A binder for this site on a DUF3303 domain-containing protein from Bacteroidota faced a mixed chemical problem. Exposed aromatic and aliphatic groups lay among acidic and basic side chains, on a surface made of helix, loop and strand. Covering the nonpolar parts risked stripping water from the charges beside them. The binder was a 121-residue nanobody. All structures here were modeled rather than measured, so every effect on binding should be read as a prediction.

Target sequence: MKLTDSCAGFSKLRIQWIYYRFKLRLKTVVMARYLVEVSHSADKIECLRSIQIFLSTGSHFLTNADWGCLDGEHKAWFIMEVDSKDEALRIVPSFYWKDTKITLLNKFKLKEVEELLRQHRV

Starting nanobody: QVQLVESGGGLVQAGGSLRLSCTASGYTISDYAMAWYRQAPGKERELVAAITSSGLTDYADSVKGRFTISRDNTKNTVSLQMDSLKPEDTAVYYCNAWKGFRPRNPGNDFWGQGTQVTVSS

Modelled complex:
């Protein structure tokens, strides 16, 4: 087996296989955590209008969103546990869909990471 | 090059129906969200209807129950069925596509040239 970076004991296929197994384990999770990030205008008045819209929706998630406007980050964030990115997006008013990023979040436990590193001899 | 081409606009009497169609060339729409926007004279462009790559839809309140957005990925087409048309629906209608679940940017946000819809008494 040839190693591309002179790292002892690793192969490209073994690394891909371990990553694939890790991905499969995550896929069996019934619910997943998603970070929803909605960008809005840097204009002060438009920012206030976006906050007003969120607070007016009656959605628990939108009314409890965190905002970065005062730190110069013109975004709102909230986390949902749902079955898909589409289900997370459904909460967001469709006017903001083009400005919405949704990220699948994962947690790791130290023992899991140490075991994976041990299998790669690192 | 990526193009969106609208068709199906025209003149119709109040209470009538039209079906707008938008066909993409230069890429497949299967990974894209699609939307219809409209702009009446003297007004800002507004979202009318949107559909995600997986089929989640939403509508502006003013058209909910009267308009239906749909997509056909095999024909690379998104459609807007417009029923019970009113004079206030008169506008240029634009097809739009963007890659969902991420912030838009110029390389991922495509617009058609628009098609005129006129609803008369």
């Amino acid at each position: 087996m040839k190693l591309t970076d002179s790292c002892a004991g690793f192969s490209k296929l073994r690394i891909q296989w371990i990553y694939y197994r890790f991905k499969l384990r995550l896929k069996t999770v019934v619910m997943a955590r998603y970070l929803v990030e909605v960008s809005h205008s840097a204009d002060k008045i438009e920012c206030l209008r976006s906050i007003q819209i969120f607070l007016s929706t009656g959605s628990h998630f939108l009314t409890n969103a965190d905002w970065g406007c005062l730190d110069g980050e013109h975004k709102a964030w909230f986390i949902m546990e749902v079955d898909s990115k589409d289900e997370a997006l459904r909460i967001v008013p469709s006017f903001y869909w083009k400005d919405t990023k949704i990220t699948l979040l994962n947690k790791f436990k130290l023992k899991e990471v140490e075991e994976l590193l041990r299998q790669h001899r690192v | 090059q990526v193009q969106l081409v609208e068709s199906g606009g025209g003149l119709v009497q109040a209470g009538g129906s039209l079906r707008l169609s938008c066909t993409a060339s230069g890429y497949t729409i299967s990974d894209y969200a699609m939307a219809w926007y409209r702009q009446a004279p003297g007004k800002e462009r507004e979202l009318v209807a949107a559909i995600t790559s997986s089929g989640l839809t939403d509508y502006a309140d003013s058209v909910k129950g009267r308009f239906t957005i749909s997509r056909d990925n095999t024909k690379n087409t998104v459609s807007l069925q417009m029923d019970s048309l009113k004079p206030e629906d008169t506008a240029v209608y634009y097809c739009n596509a963007w890659k969902g679940f991420r912030p838009r940017n110029p390389g991922n946000d495509f617009w058609g040239q628009g098609t005129q819809v006129t609803v008369s008494s």

Numbering ran sequentially along each chain, without an antibody numbering scheme. At the start, the nanobody's CDR2 lay against target D86, R90, S94 and W97, while CDR3 reached the loop at target K98 and D99 and the strand that followed. Each trial was compared with the baseline, the best design up to that point.

## Trial 1: K99L/R102T/P103E

The CDR3 swaps K99L/R102T/P103E underperformed the starting design in silico by a wide margin. Binder K99 had lacked a steady contact, R102 had grazed target T100 and K101, and P103 had rested against target K101. The variant yielded no reliable pose. Removing two positive charges and adding a negative one near target D99 may have been unfavorable, but the swaps could not be judged separately.

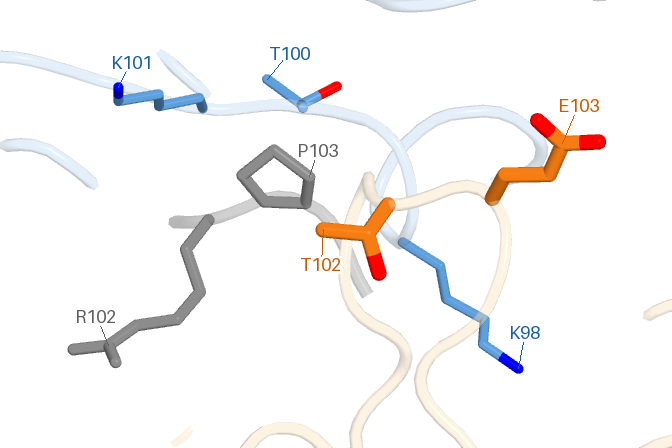
Binder P103E and R102T are laid onto the earlier pose near target K98, T100 and K101, with old side chains gray, new ones orange and target residues blue. Only one of the repeated predictions is pictured each time, with dashes for its possible hydrogen bonds; a bond that most other predictions lack is treated as absent in the text.

## Trial 2: W98E

With W98E alone, in CDR3, predicted affinity fell sharply. The binder's tryptophan had packed against target W97 and K98, and without it the complex could not be modeled with confidence. Glutamate might in principle pair with lysine, but it probably could not replace a broad ring covering both an indole and the lysine's hydrocarbon stem.

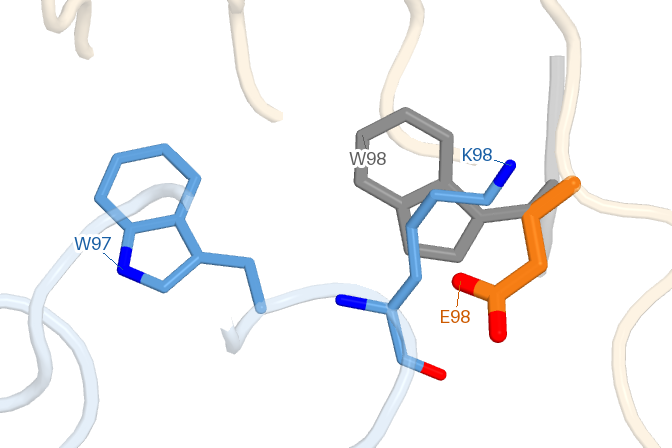
Binder W98E is superimposed on the earlier pose beside target W97 and K98.

## Trial 3: A50S/R102S/D109N

A50S/R102S/D109N was predicted to destabilize the complex severely. In CDR2, binder A50 had touched target W97. In CDR3, D109 had formed a salt bridge with target K98, while R102 had been peripheral. No dependable pose emerged. Neutralizing the aspartate and placing a hydroxyl against the indole were both plausible costs.

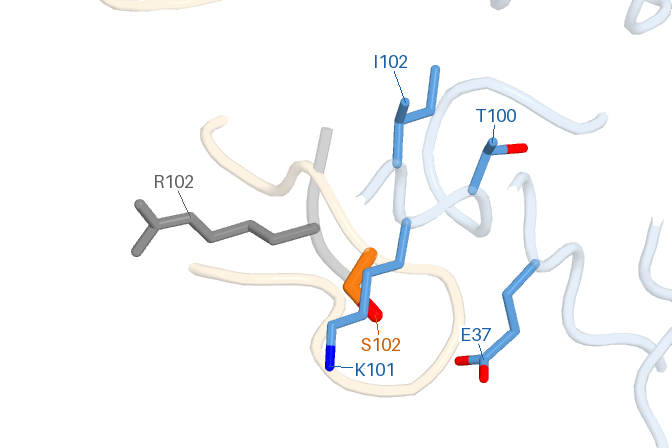
Binder R102S is placed on the earlier pose near target E37, T100, K101 and I102.

## Trial 4: P103G

P103G, in CDR3, outperformed the baseline in silico. Proline had packed against target K101, whereas glycine made a main-chain hydrogen bond with target T100. Unlike proline, glycine has an amide hydrogen and great torsional freedom, and either could have helped the loop meet the target strand. Binder L56 lost its contact with target D86, but the variant became the baseline.

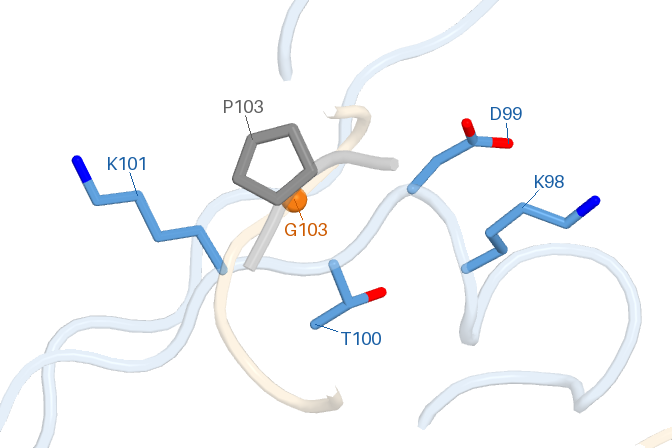
Binder P103G is shown alongside target K98, D99, T100 and K101.

## Trial 5: D58V/F101Y/R104N

Predicted affinity dropped steeply with D58V/F101Y/R104N. Binder D58, in CDR2, had hydrogen-bonded to target S94 and packed against it and W97. In CDR3, F101 had lain against target K85, D86, L89 and I102, bonding to the I102 backbone, and R104 had paired with target D99. The variant's placement was uncertain. Valine could not keep the side-chain hydrogen bond, nor asparagine the salt bridge, so the outcome said little about tyrosine.

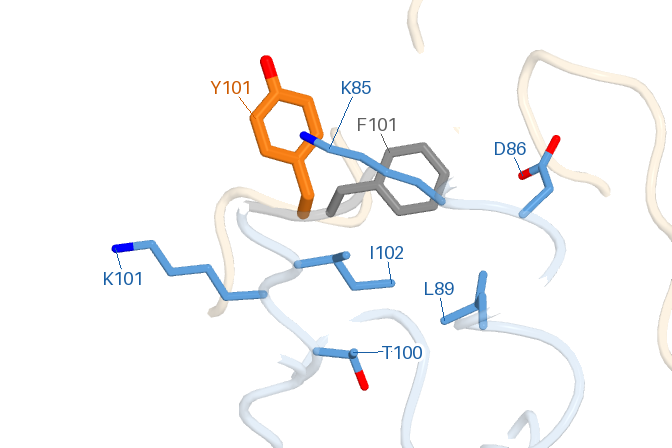
Binder F101Y is overlaid on the earlier pose among target K85, D86, L89, T100, K101 and I102.

## Trial 6: T52S/G100N/F101Y

T52S/G100N/F101Y left predicted affinity about level. In CDR2, binder position 52 exchanged packing on target W97 for a hydrogen bond to target D86. In CDR3, Y101 also bonded to D86 and kept its backbone link to target I102, but lost contact with target L89. N100 only brushed D86 and L89, where glycine had made no steady contact. Binder R102 came near the like-charged target K85, which may have offset the new bonds. The baseline was unchanged.

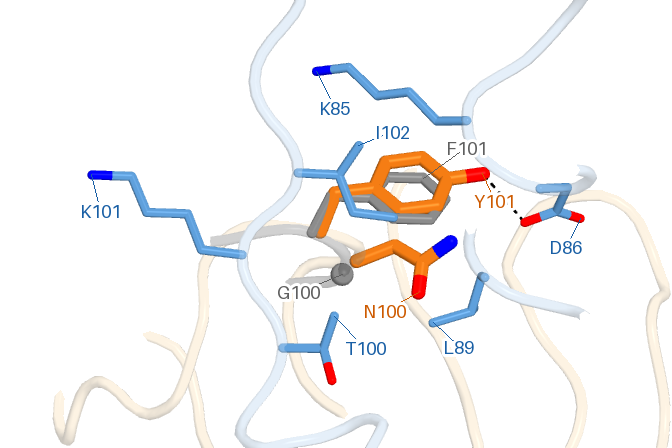
Binder F101Y and G100N are shown with target K85, D86, L89, T100, K101 and I102.

## Trial 7: S54G/L56W/F101H

S54G/L56W/F101H underperformed badly in silico. In CDR2, binder S54 had hydrogen-bonded to target D86, and L56 had packed against target R90 and W97. No convincing pose was found. Tryptophan may have been too bulky at 56, and histidine too small and polar to replace F101 against target L89 and I102.

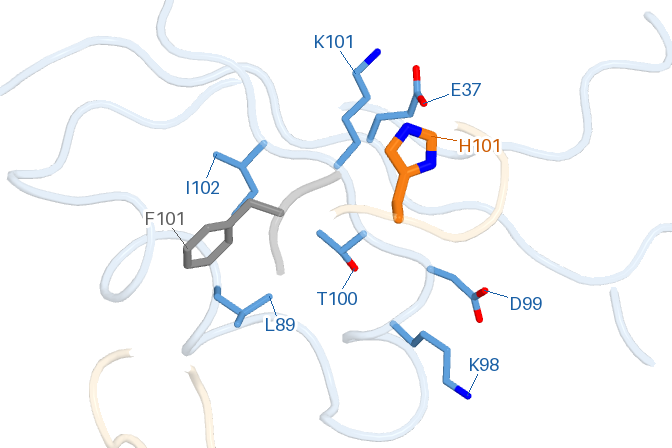
Binder F101H is laid onto the earlier pose near target E37, L89 and K98 through I102.

## Trial 8: R102Q

R102Q made no appreciable difference to predicted affinity, and the baseline stood. Glutamine, like arginine, only skimmed target T100 and K101. The positive charge at this CDR3 position therefore appeared dispensable.

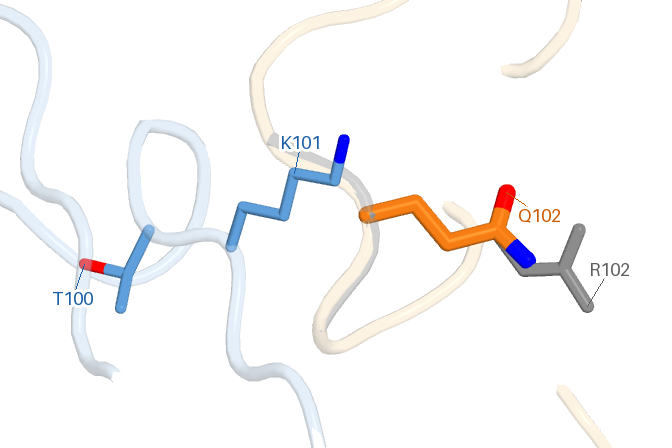
Binder R102Q is shown next to target T100 and K101.

## Trial 9: T52S/F101Y/G103I

A large fall in predicted affinity followed T52S/F101Y/G103I, and no trustworthy pose remained. The first two swaps had been tolerated in trial 6, so suspicion fell on isoleucine. Its branched side chain may have prevented the backbone geometry that let binder G103 bond to target T100.

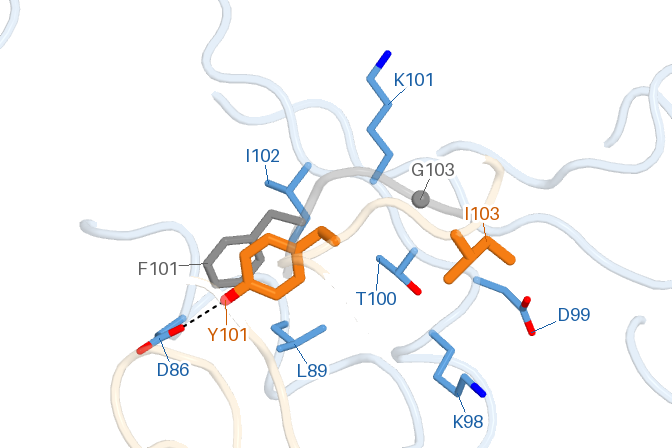
Binder F101Y and G103I are shown with target D86, L89 and K98 through I102.

## Trial 10: L56A/D58H/G103S

The combination L56A/D58H/G103S was predicted to destabilize the complex greatly. Its binding geometry was unresolved. Alanine shortened the binder side chain that had covered target R90 and W97, histidine replaced the carboxylate bonded to target S94, and serine restricted the backbone facing target T100. Any of these could have contributed.

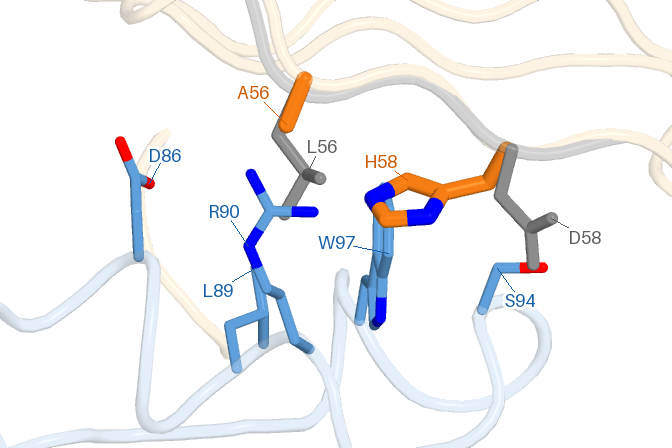
Binder D58H and L56A are superimposed on the earlier pose near target D86, L89, R90, S94 and W97.

## Trial 11: T52P

On its own, T52P fell far short of the baseline in silico. Binder T52 had packed against target W97, and the proline variant had no credible pose. Since serine had been tolerated without that contact, a distorted CDR2 backbone or the missing hydroxyl seemed a likelier cause than lost packing.

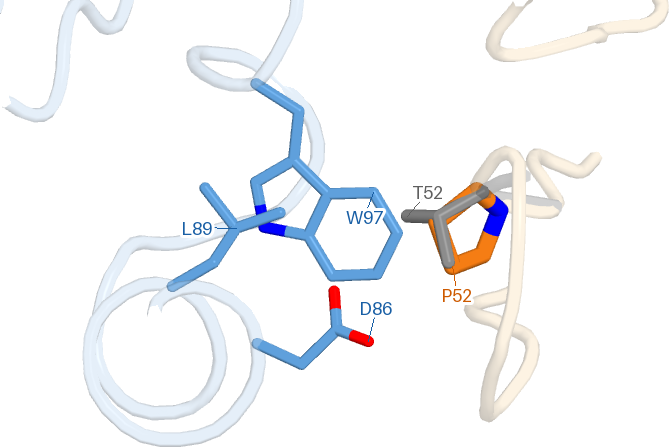
Binder T52P is placed on the earlier pose beside target D86, L89 and W97.

## Trial 12: S54G/F101Y/N108D

Predicted affinity rose with S54G/F101Y/N108D. Binder G54 gave up serine's hydrogen bond to target D86, but Y101 supplied one while keeping all of phenylalanine's contacts. Binder T52 now packed against D86, and L56 reached both D86 and target L89, perhaps because glycine let CDR2 settle closer. Position 108, in CDR3, had no steady contact before or after. No swap could take sole credit, and all three entered the baseline.

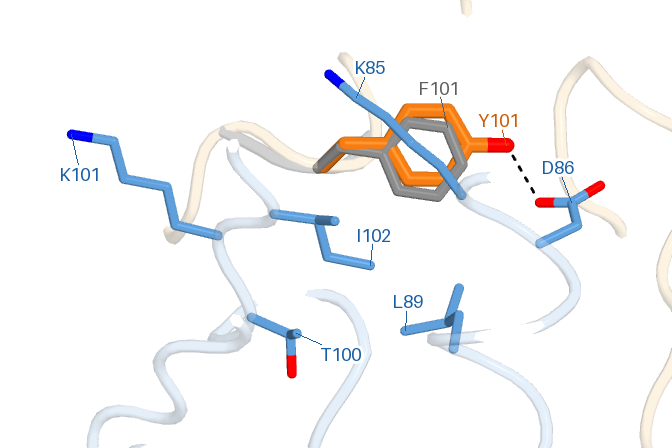
Binder F101Y is shown among target K85, D86, L89, T100, K101 and I102.

## Trial 13: M34F/T52S/R102Q

M34F/T52S/R102Q was predicted to stabilize the complex, and these swaps were carried forward. Binder S52 kept the hydrogen bond that threonine had by then made to target D86, but shed its packing on D86 and W97. Q102 stayed marginal, and position 34, in CDR1, made no steady target contact as either residue. The contacts did not explain the gain.

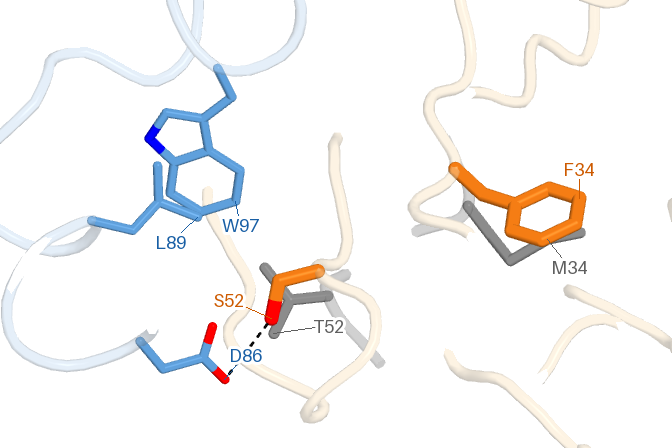
Binder T52S and M34F are shown with target D86, L89 and W97.

## Trial 14: L56F/T57L/D58Y

The adjacent CDR2 swaps L56F/T57L/D58Y sent predicted affinity far down. Binder L56 had fitted against target D86, L89, R90 and W97, T57 had grazed W97, and D58 had bonded to target S94. The variant could not be placed reliably. Three larger side chains may have crowded the helical surface while removing the carboxylate's hydrogen bond.

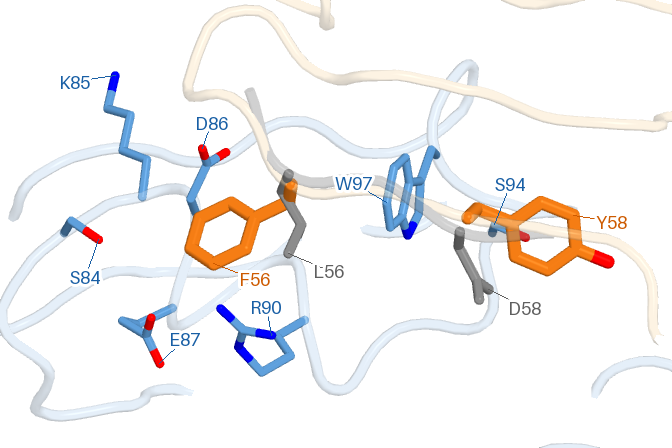
Binder L56F and D58Y are overlaid on the earlier pose near target S84 through E87, R90, S94 and W97.

## Trial 15: A33G/Q102R/G103P

A33G/Q102R/G103P underperformed the baseline in silico. The restored proline packed against target K101 but lost the main-chain bond to target T100, and binder R104 lost its backbone bond and packing with target K98. Position 33, in CDR1, had no steady contact either way, and R102 remained peripheral. The reversal of trial 4 pointed to proline, although the other swaps might have contributed.

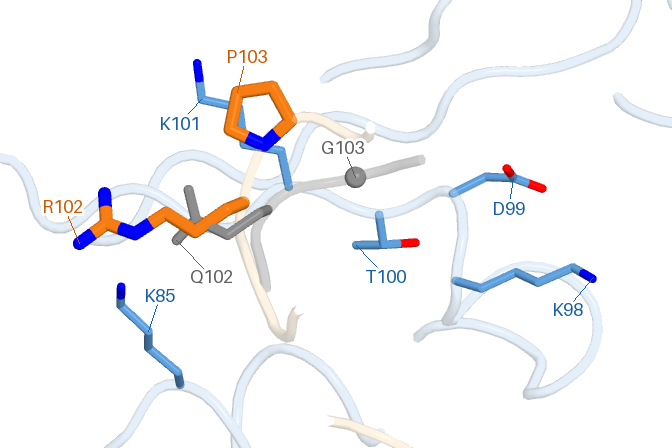
Binder G103P and Q102R are shown near target K85 and K98 through K101.

## What the predictions favored

The best design came from trial 13 and carried M34F/T52S/S54G/F101Y/R102Q/P103G/N108D. It far outperformed the starting nanobody in silico, with a confidently modeled interface.

Final nanobody: QVQLVESGGGLVQAGGSLRLSCTASGYTISDYAFAWYRQAPGKERELVAAISSGGLTDYADSVKGRFTISRDNTKNTVSLQMDSLKPEDTAVYYCNAWKGYQGRNPGDDFWGQGTQVTVSS

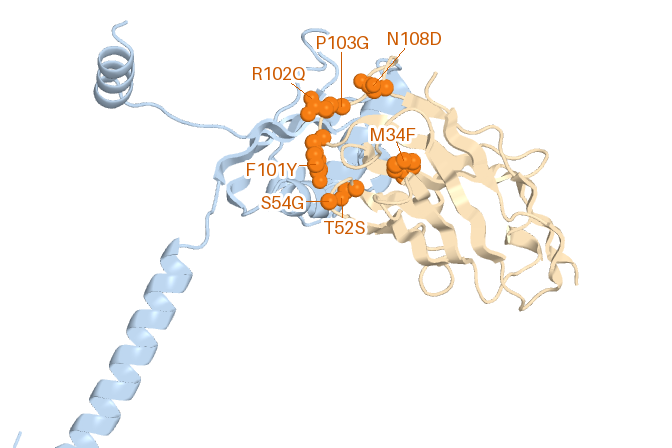
The whole final complex is shown with the target pale blue, the binder pale orange and side chains that differ from the start as orange spheres.

The predictions favored nonpolar cover for target W97, supplied by binder A50, L56 and especially the broad ring of W98. Nearby polar groups had matching partners: hydroxyls at binder 52 and 101 for target D86, D58 for target S94, N96 and D109 for target K98, and R104 for target D99. Several of these preferences rested on retained contacts and combined swaps rather than isolated tests.

Along the target strand, the models favored main-chain pairing, with an aromatic residue at binder 101 bonded to target I102 and glycine at 103 bonded to target T100. Position 102 accepted arginine or glutamine. The clearest things to avoid were glutamate at 98 and proline at 52 or 103. More tentatively, the predictions argued against other side chains at 103, resizing L56, or removing the charges at 58, 104 and 109.